Interface mutations in a nanobody against a dinitrogenase iron-molybdenum cofactor biosynthesis domain

The target was a dinitrogenase iron-molybdenum cofactor biosynthesis domain-containing protein from Eubacteriales, with the sequence: MKGNWRVAVASLDGKVVNEHFGRAKEFLIVDIAPDGTYTFLEKRPVARLCMSGDHSQESLEATVSALGDCAAVLVSRIGITAKRALEKNRISVFEQPDLIDSALSKLAKYFAKTNFTVPEE

Its site combined loops, strands and helices, and was addressed by a nanobody (VHH) with this starting sequence: QVQLVESGGGLVQAGGSLRLSCAASGFTFSIELMAWFRRAPGKEREFVAAIRWRSGNTWYTDSVKGRFTISRDHAKNTVSLQMNSLRPEDTAVYYCATSLEDEMPEYWGQGTRVTVSA

The site included a strand and loop from target Phe94 to Leu99, the following helix bearing target Ser102, Lys106 and Leu107, and loops around target Val16 and Arg77. All structures and effects on binding were computed rather than measured. Numbering is sequential along each chain rather than following an antibody scheme, and residues below belong to the binder unless assigned to the target.

1. The first round combined p.Trp59Phe in CDR2 with p.Pro105Arg in CDR3, and ranked far worse than the starting design. Trp59 had rested against target Lys15, Val16 and Leu99, while Pro105 only grazed target Gln96. The variant could not be placed reliably, and either the smaller ring or the bulky new cation may have been responsible.

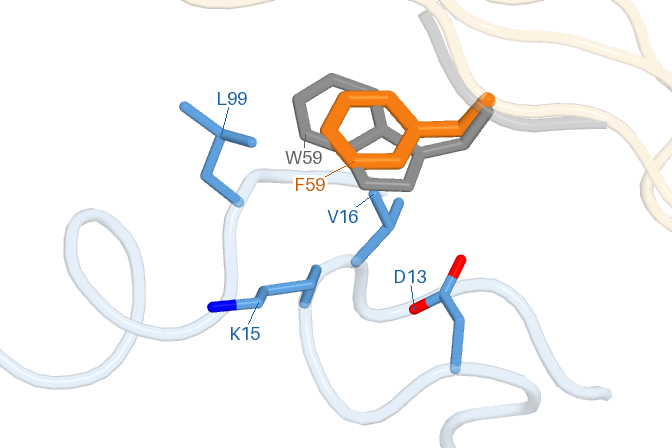
p.Trp59Phe overlaid on the earlier pose near target Asp13, Lys15, Val16 and Leu99, with the old side chain gray, the new one orange and target residues blue. The close-ups each come from a single predicted structure, whose polar contacts are dashed; the text goes by what most predictions agree on, which may be fewer bonds.

2. In CDR3, p.Ala97Val was predicted to bind better. Alanine had scarcely reached target Pro97, whereas valine packed against it. The added nonpolar contact apparently outweighed the loss of a salt bridge between framework Glu46 and target Arg23. This variant became the working design.

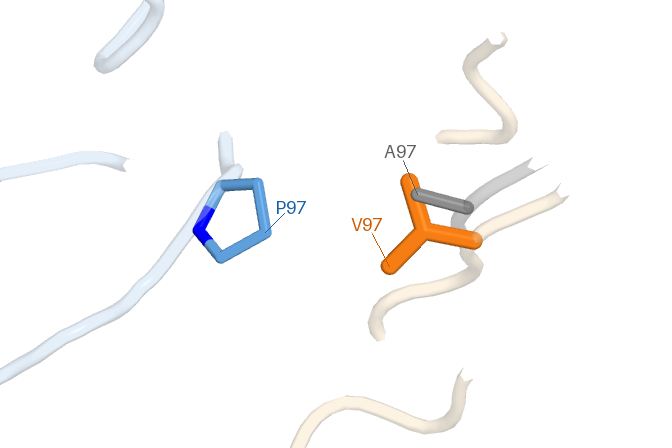
p.Ala97Val beside target Pro97.

3. Together, p.Glu32Asp, p.Trp59Phe and p.Glu106Gly were expected to reduce affinity. In CDR1, Glu32 had packed against target Leu99 and Ser102. The shorter aspartate hydrogen-bonded to target Ser102 and paired with target Lys106, but sat near the like charge of target Asp98. Phe59 retained only target Leu99, and Gly106 exchanged packing on target Pro97 for a backbone hydrogen bond to target Gln96. Elsewhere in CDR3, Ser99 gained hydrogen bonds while Glu103 and Met104 lost theirs, so no single cause could be identified.

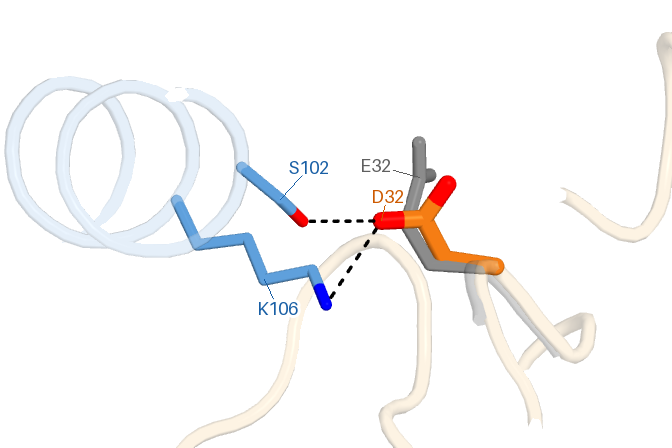
p.Glu32Asp near target Ser102 and Lys106, with the old binder overlaid on the new pose.

4. The CDR1 mutation p.Glu32Gln outperformed the working design in silico. Glutamine preserved the packing against target Leu99 and Ser102 and added a hydrogen bond to that serine. A neutral amide of the same length plausibly suited a surface containing target Asp98 better than an acid did. Trp59 also gained contact with target Asp13, while Val97 eased away from target Pro97. The mutation was kept.

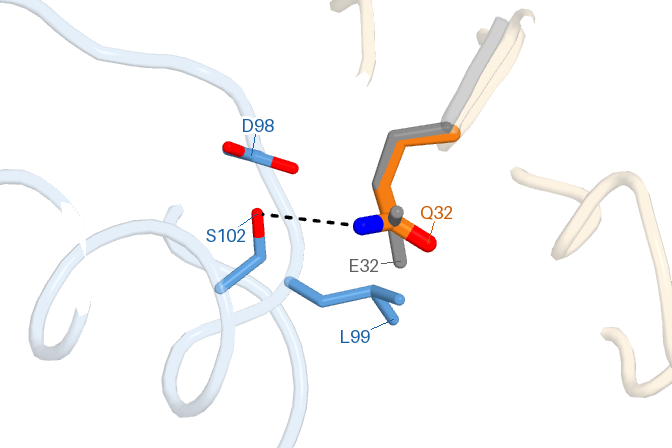
p.Glu32Gln with target Asp98, Leu99 and Ser102.

5. Pairing p.Ser99His with p.Met104Glu in CDR3 was expected to hurt greatly. Ser99 had lain against target Asp98 and hydrogen-bonded to the backbone of target Pro97, while Met104 had packed against target Phe94 and Lys106. No dependable pose emerged, but crowding by histidine and a charge against the aromatic ring were both plausible liabilities.

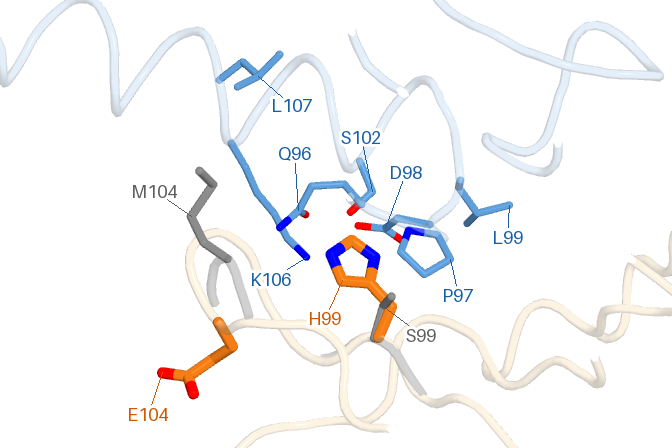
p.Ser99His and p.Met104Glu overlaid on the earlier pose near target Gln96, Pro97, Asp98 and Lys106.

6. On its own, p.Ser99Asp ranked far worse. It replaced a small hydroxyl donor with a carboxylate that could not donate the same hydrogen bond and would probably repel target Asp98. This reading rested on the earlier structure, because the new complex was uncertain.

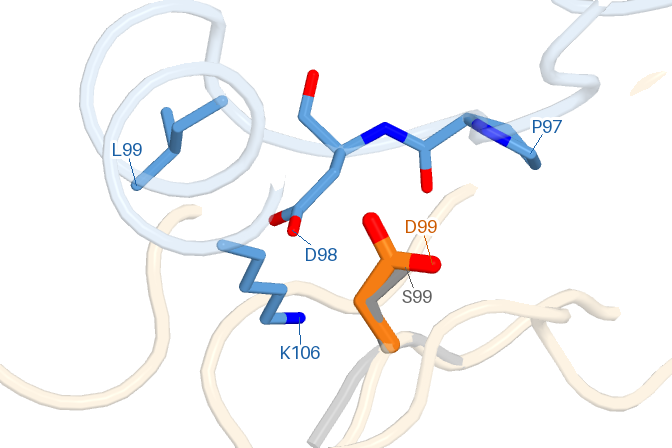
p.Ser99Asp overlaid on the earlier pose near target Pro97, Asp98, Leu99 and Lys106.

7. A variant carrying p.Asp102Gln and p.Glu106Arg in CDR3 was predicted to bind much worse. Asp102 had formed a salt bridge with target Lys109, and Glu106 had contacted target Pro97. The more positive loop may have been ill suited to the target's lysine-bearing helix, although no credible pose was available to show this.

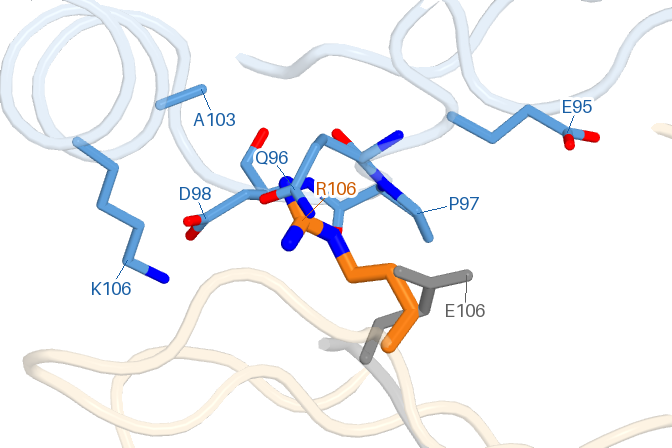
p.Glu106Arg overlaid on the earlier pose near target Glu95, Gln96, Pro97 and Lys106.

8. This round introduced p.Leu33Phe, p.Val97Ala and p.Glu106Leu, which underperformed heavily in silico. CDR1 Leu33 had packed against target Asp98 and Leu99, while Glu106 and, marginally, Val97 had touched target Pro97. All three mutations reshaped the surface facing one target loop, but the uncertain placement left their separate effects unknown.

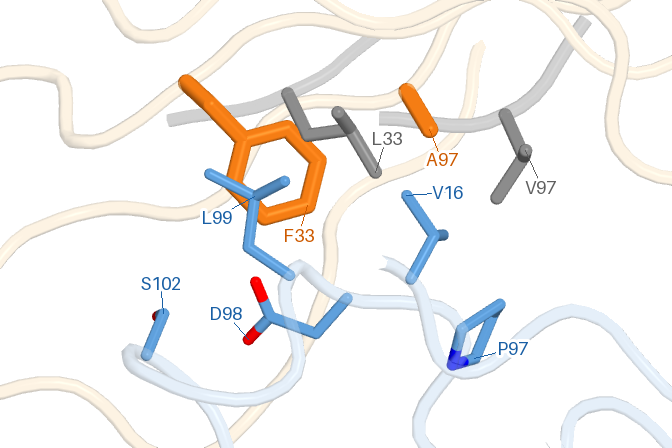
p.Leu33Phe and p.Val97Ala near target Val16, Pro97, Asp98 and Leu99.

9. The combination of p.Arg52Leu and p.Asp102Gly was expected to reduce affinity sharply. CDR2 Arg52 had rested on target Leu99, and Asp102 had paired with target Lys109. The new contacts could not be assigned. As in round 7, the acid at position 102 was removed, but it was never tested alone.

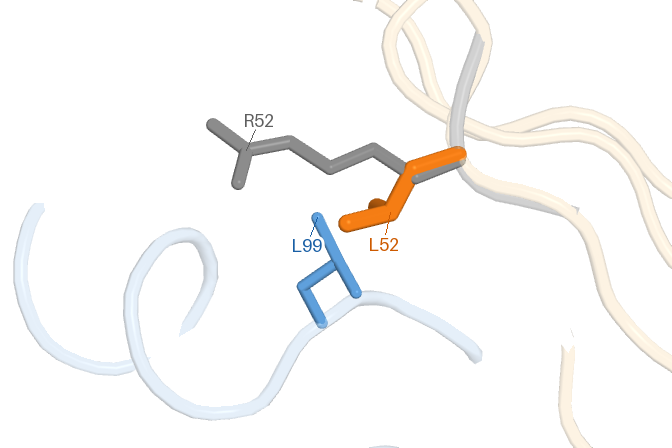
p.Arg52Leu overlaid on the earlier pose beside target Leu99.

10. The single mutation p.Met104Ile ranked far worse. Methionine had packed against target Phe94 and Lys106, with a backbone hydrogen bond to target Gln96, whereas isoleucine yielded no trustworthy pose. Since both are hydrophobic, the result suggested a need for methionine's reach and flexibility, which a beta-branched side chain lacks.

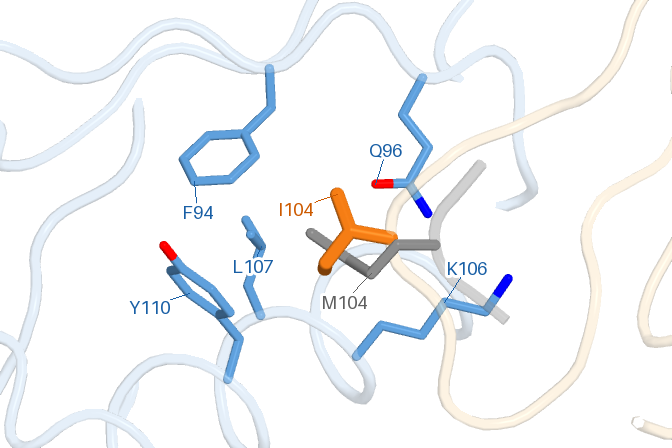
p.Met104Ile among target Phe94, Gln96, Lys106, Leu107 and Tyr110.

11. Jointly, p.Leu33Met and p.Trp59Tyr were expected to enhance affinity. Met33 kept leucine's contacts with target Asp98 and Leu99. Tyr59 stayed on target Lys15 and Val16 but gave up target Asp13 and Leu99, while Arg52 gained a salt bridge to target Asp101. A flexible chain and a smaller ring may have let the surfaces settle together, though neither could be credited alone. Both entered the working design.

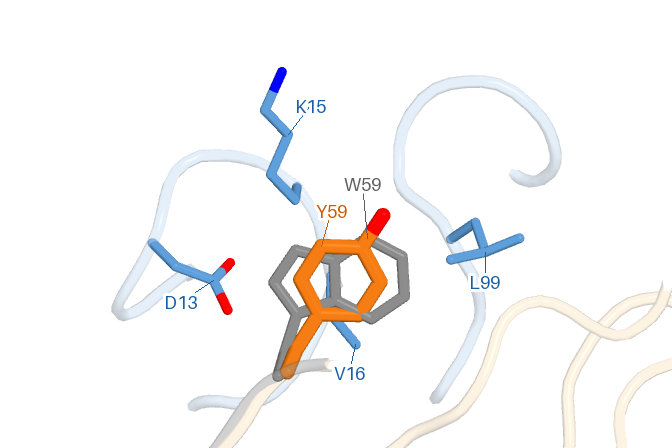
p.Trp59Tyr with target Asp13, Lys15, Val16 and Leu99.

12. With p.Tyr59Arg and p.Ser99Gln, the nanobody was predicted to bind far worse. Arginine put a positive charge where tyrosine had lain on target Lys15 and Val16, and glutamine added bulk where serine had hydrogen-bonded to target Asp98. Either could explain why no convincing complex was modelled.

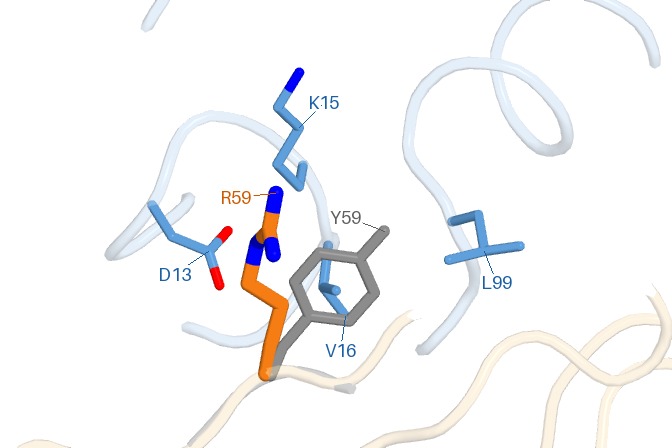
p.Tyr59Arg overlaid on the earlier pose near target Asp13, Lys15, Val16 and Leu99.

13. The pair p.Gln32Asp and p.Tyr59Phe underperformed in silico. Asp32 kept the hydrogen bond to target Ser102 and gained a salt bridge to target Lys106, but lost glutamine's packing and approached target Asp98. Phe59 held target Lys15 and Val16 and added target Leu99, while Met104 lost packing against target Gln96. Repulsion between the acids was a plausible cost, as in round 3, but both rounds also contained Phe59.

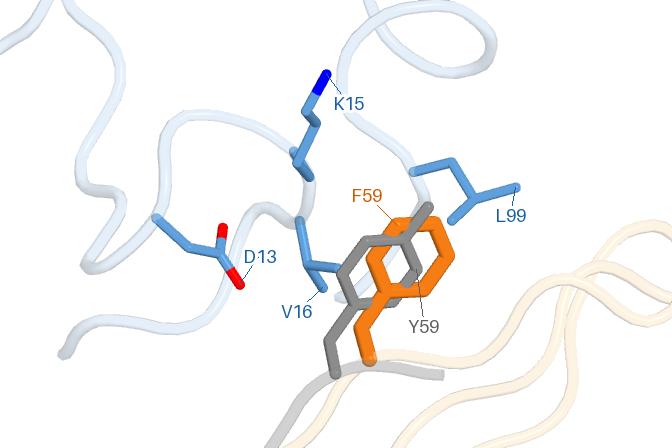
p.Tyr59Phe with target Asp13, Lys15, Val16 and Leu99.

14. Three CDR1 mutations, p.Phe29Asp, p.Gln32Tyr and p.Met33Leu, were expected to hurt severely. Phe29 had made no consistent target contact, Gln32 had hydrogen-bonded to target Ser102, and Met33 had covered target Asp98 and Leu99. The binding geometry became uncertain, perhaps through disturbed packing or an altered loop shape.

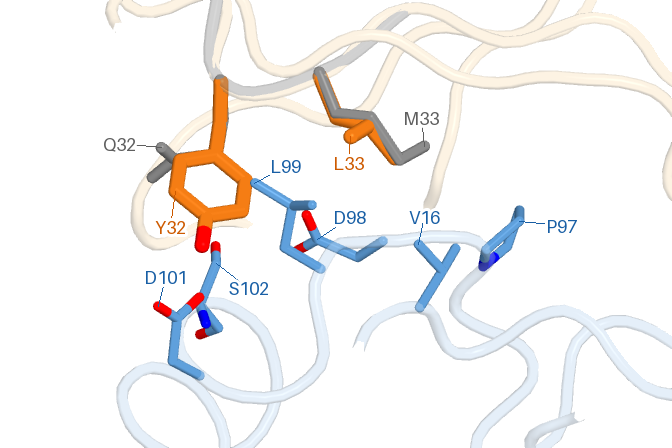
p.Gln32Tyr and p.Met33Leu overlaid on the earlier pose near target Asp98, Leu99 and Ser102.

15. Tested alone, p.Met33Leu ranked far worse. Methionine had packed against target Asp98 and Leu99, and the reverted binder found no reliable orientation. Leucine had made those same contacts in earlier designs carrying Trp59, so the preference at position 33 appeared to depend on position 59. The contacts did not explain this coupling.

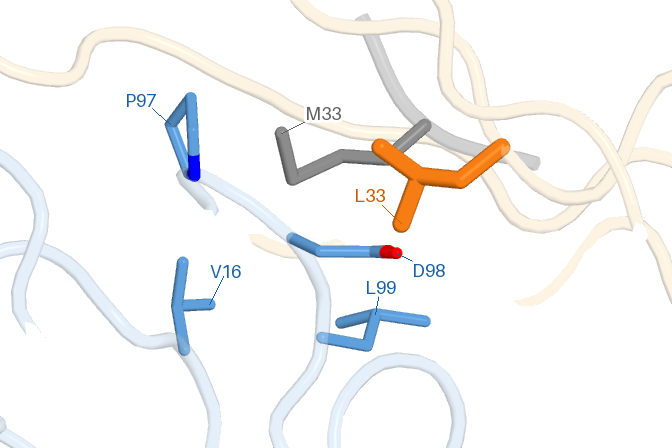
p.Met33Leu near target Val16, Pro97, Asp98 and Leu99.

16. A round combining p.Arg52Gln, p.Pro105Ala and p.Glu106Ser was expected to help. Gln52 stayed on target Leu99 without arginine's salt bridge to target Asp101, and Ser106 maintained contact with target Pro97. Whereas Pro105 had made no lasting contact, Ala105 formed a backbone hydrogen bond to target Gln96. Replacing proline frees a backbone amide and relaxes the chain, which may have suited this target strand, although the mutation was not isolated. Met33 also reached target Pro97, and Met104 reached target Leu107. All three mutations were carried forward.

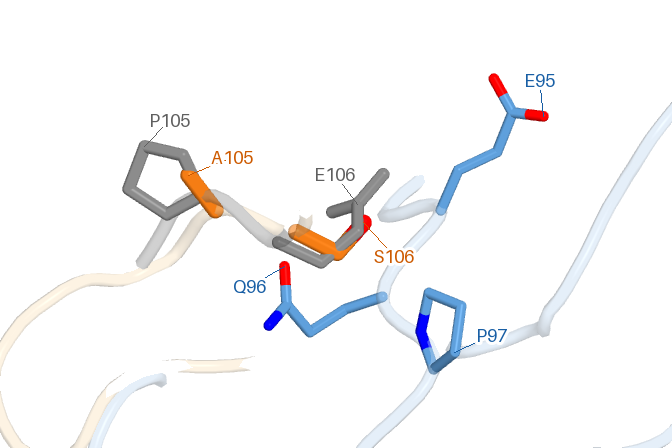
p.Pro105Ala and p.Glu106Ser alongside target Glu95, Gln96 and Pro97.

17. In CDR3, p.Ser99Gly was expected to reduce affinity greatly. Serine had packed against and hydrogen-bonded to target Asp98, whereas glycine made no stable contact. Gln32 also lost target Leu99, and framework Phe47 lost target Leu12, suggesting that the serine helped seat the wider interface.

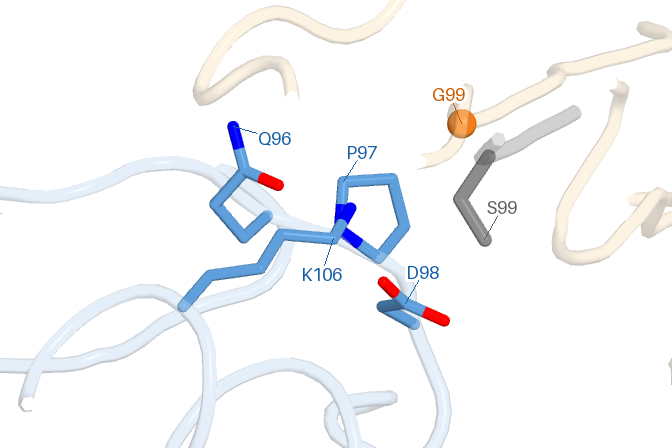
p.Ser99Gly near target Gln96, Pro97, Asp98 and Lys106.

18. The variant with p.Ser99Asn and p.Met104Gln underperformed in silico by a wide margin. Asn99 still touched target Asp98 but lacked the hydrogen bond. Gln104 kept target Phe94 and met target Tyr110, but left target Gln96, Lys106 and Leu107, possibly because an amide matched their carbon surfaces poorly. Gln32, Met33 and Phe47 also lost some packing.

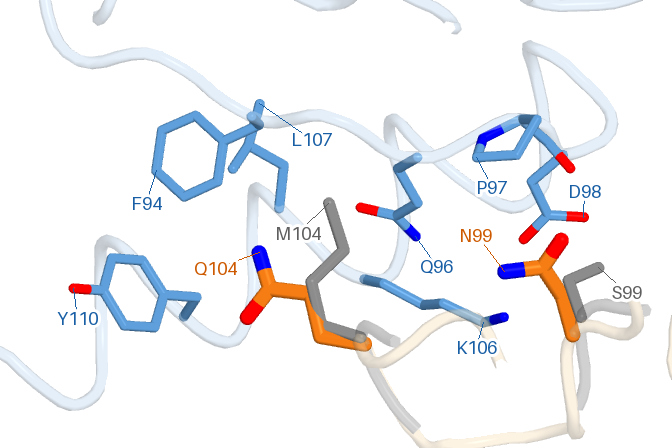
p.Ser99Asn and p.Met104Gln near target Phe94, Asp98, Lys106, Leu107 and Tyr110.

19. Retested in the current working design, p.Ser99Asp was again predicted to bind far worse. Serine's hydrogen bond to target Asp98 would have given way to two adjacent acids. The complex could not be modelled with confidence, but repulsion was consistent with the result in both backgrounds.

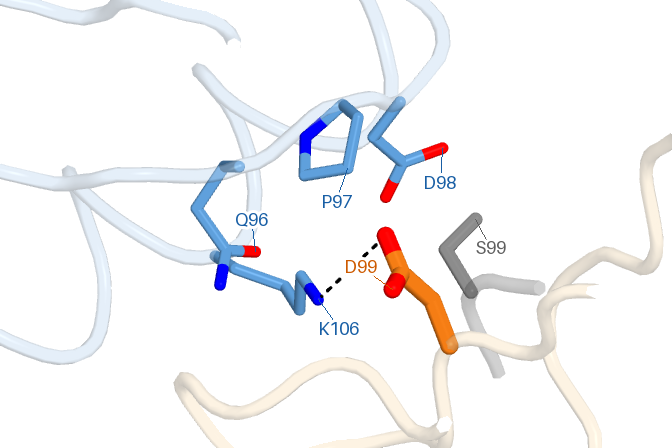
p.Ser99Asp near target Gln96, Pro97, Asp98 and Lys106.

The best design overall came from round 16 and carried p.Glu32Gln, p.Leu33Met, p.Arg52Gln, p.Trp59Tyr, p.Ala97Val, p.Pro105Ala and p.Glu106Ser. It ranked far better than the start, and its interface was predicted with confidence. Its sequence was: QVQLVESGGGLVQAGGSLRLSCAASGFTFSIQMMAWFRRAPGKEREFVAAIQWRSGNTYYTDSVKGRFTISRDHAKNTVSLQMNSLRPEDTAVYYCVTSLEDEMASYWGQGTRVTVSA

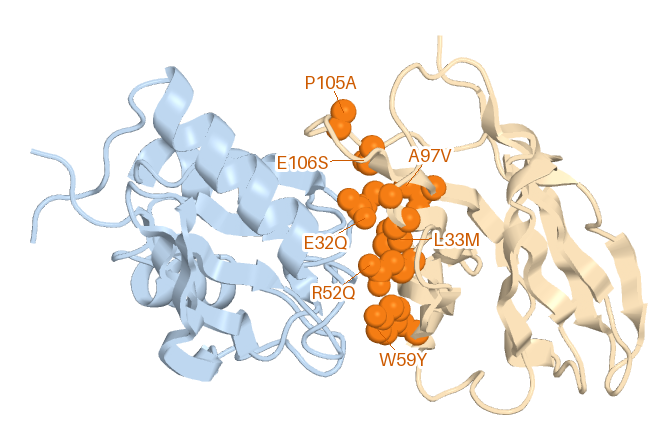
The whole final complex, with the target pale blue, the binder pale orange and side chains that differ from the start shown as orange spheres.

Overall, the predictions favored a binder that enclosed target Pro97, Asp98 and Leu99 with uncharged side chains. Single mutations supported a small hydrogen-bond donor, Ser99, at target Asp98, and a flexible hydrophobe, Met104, against target Phe94, Lys106 and Leu107. They also supported neutral Gln32 at target Ser102, nonpolar Val97 on target Pro97 and, at least alongside Tyr59, unbranched Met33. Support came only from combinations for Gln52, for aromatic Tyr59 over target Lys15 and Val16, and for small Ala105 and Ser106 beside target Gln96 and Pro97. The framework aromatics Phe37, Phe47 and Trp108 supplied further packing but were never varied. The predictions disfavored acids near target Asp98, every tested replacement of Ser99, and branched or polar residues at position 104. With less certainty, they also argued against removing Asp102 or placing arginine at positions 59, 105 or 106.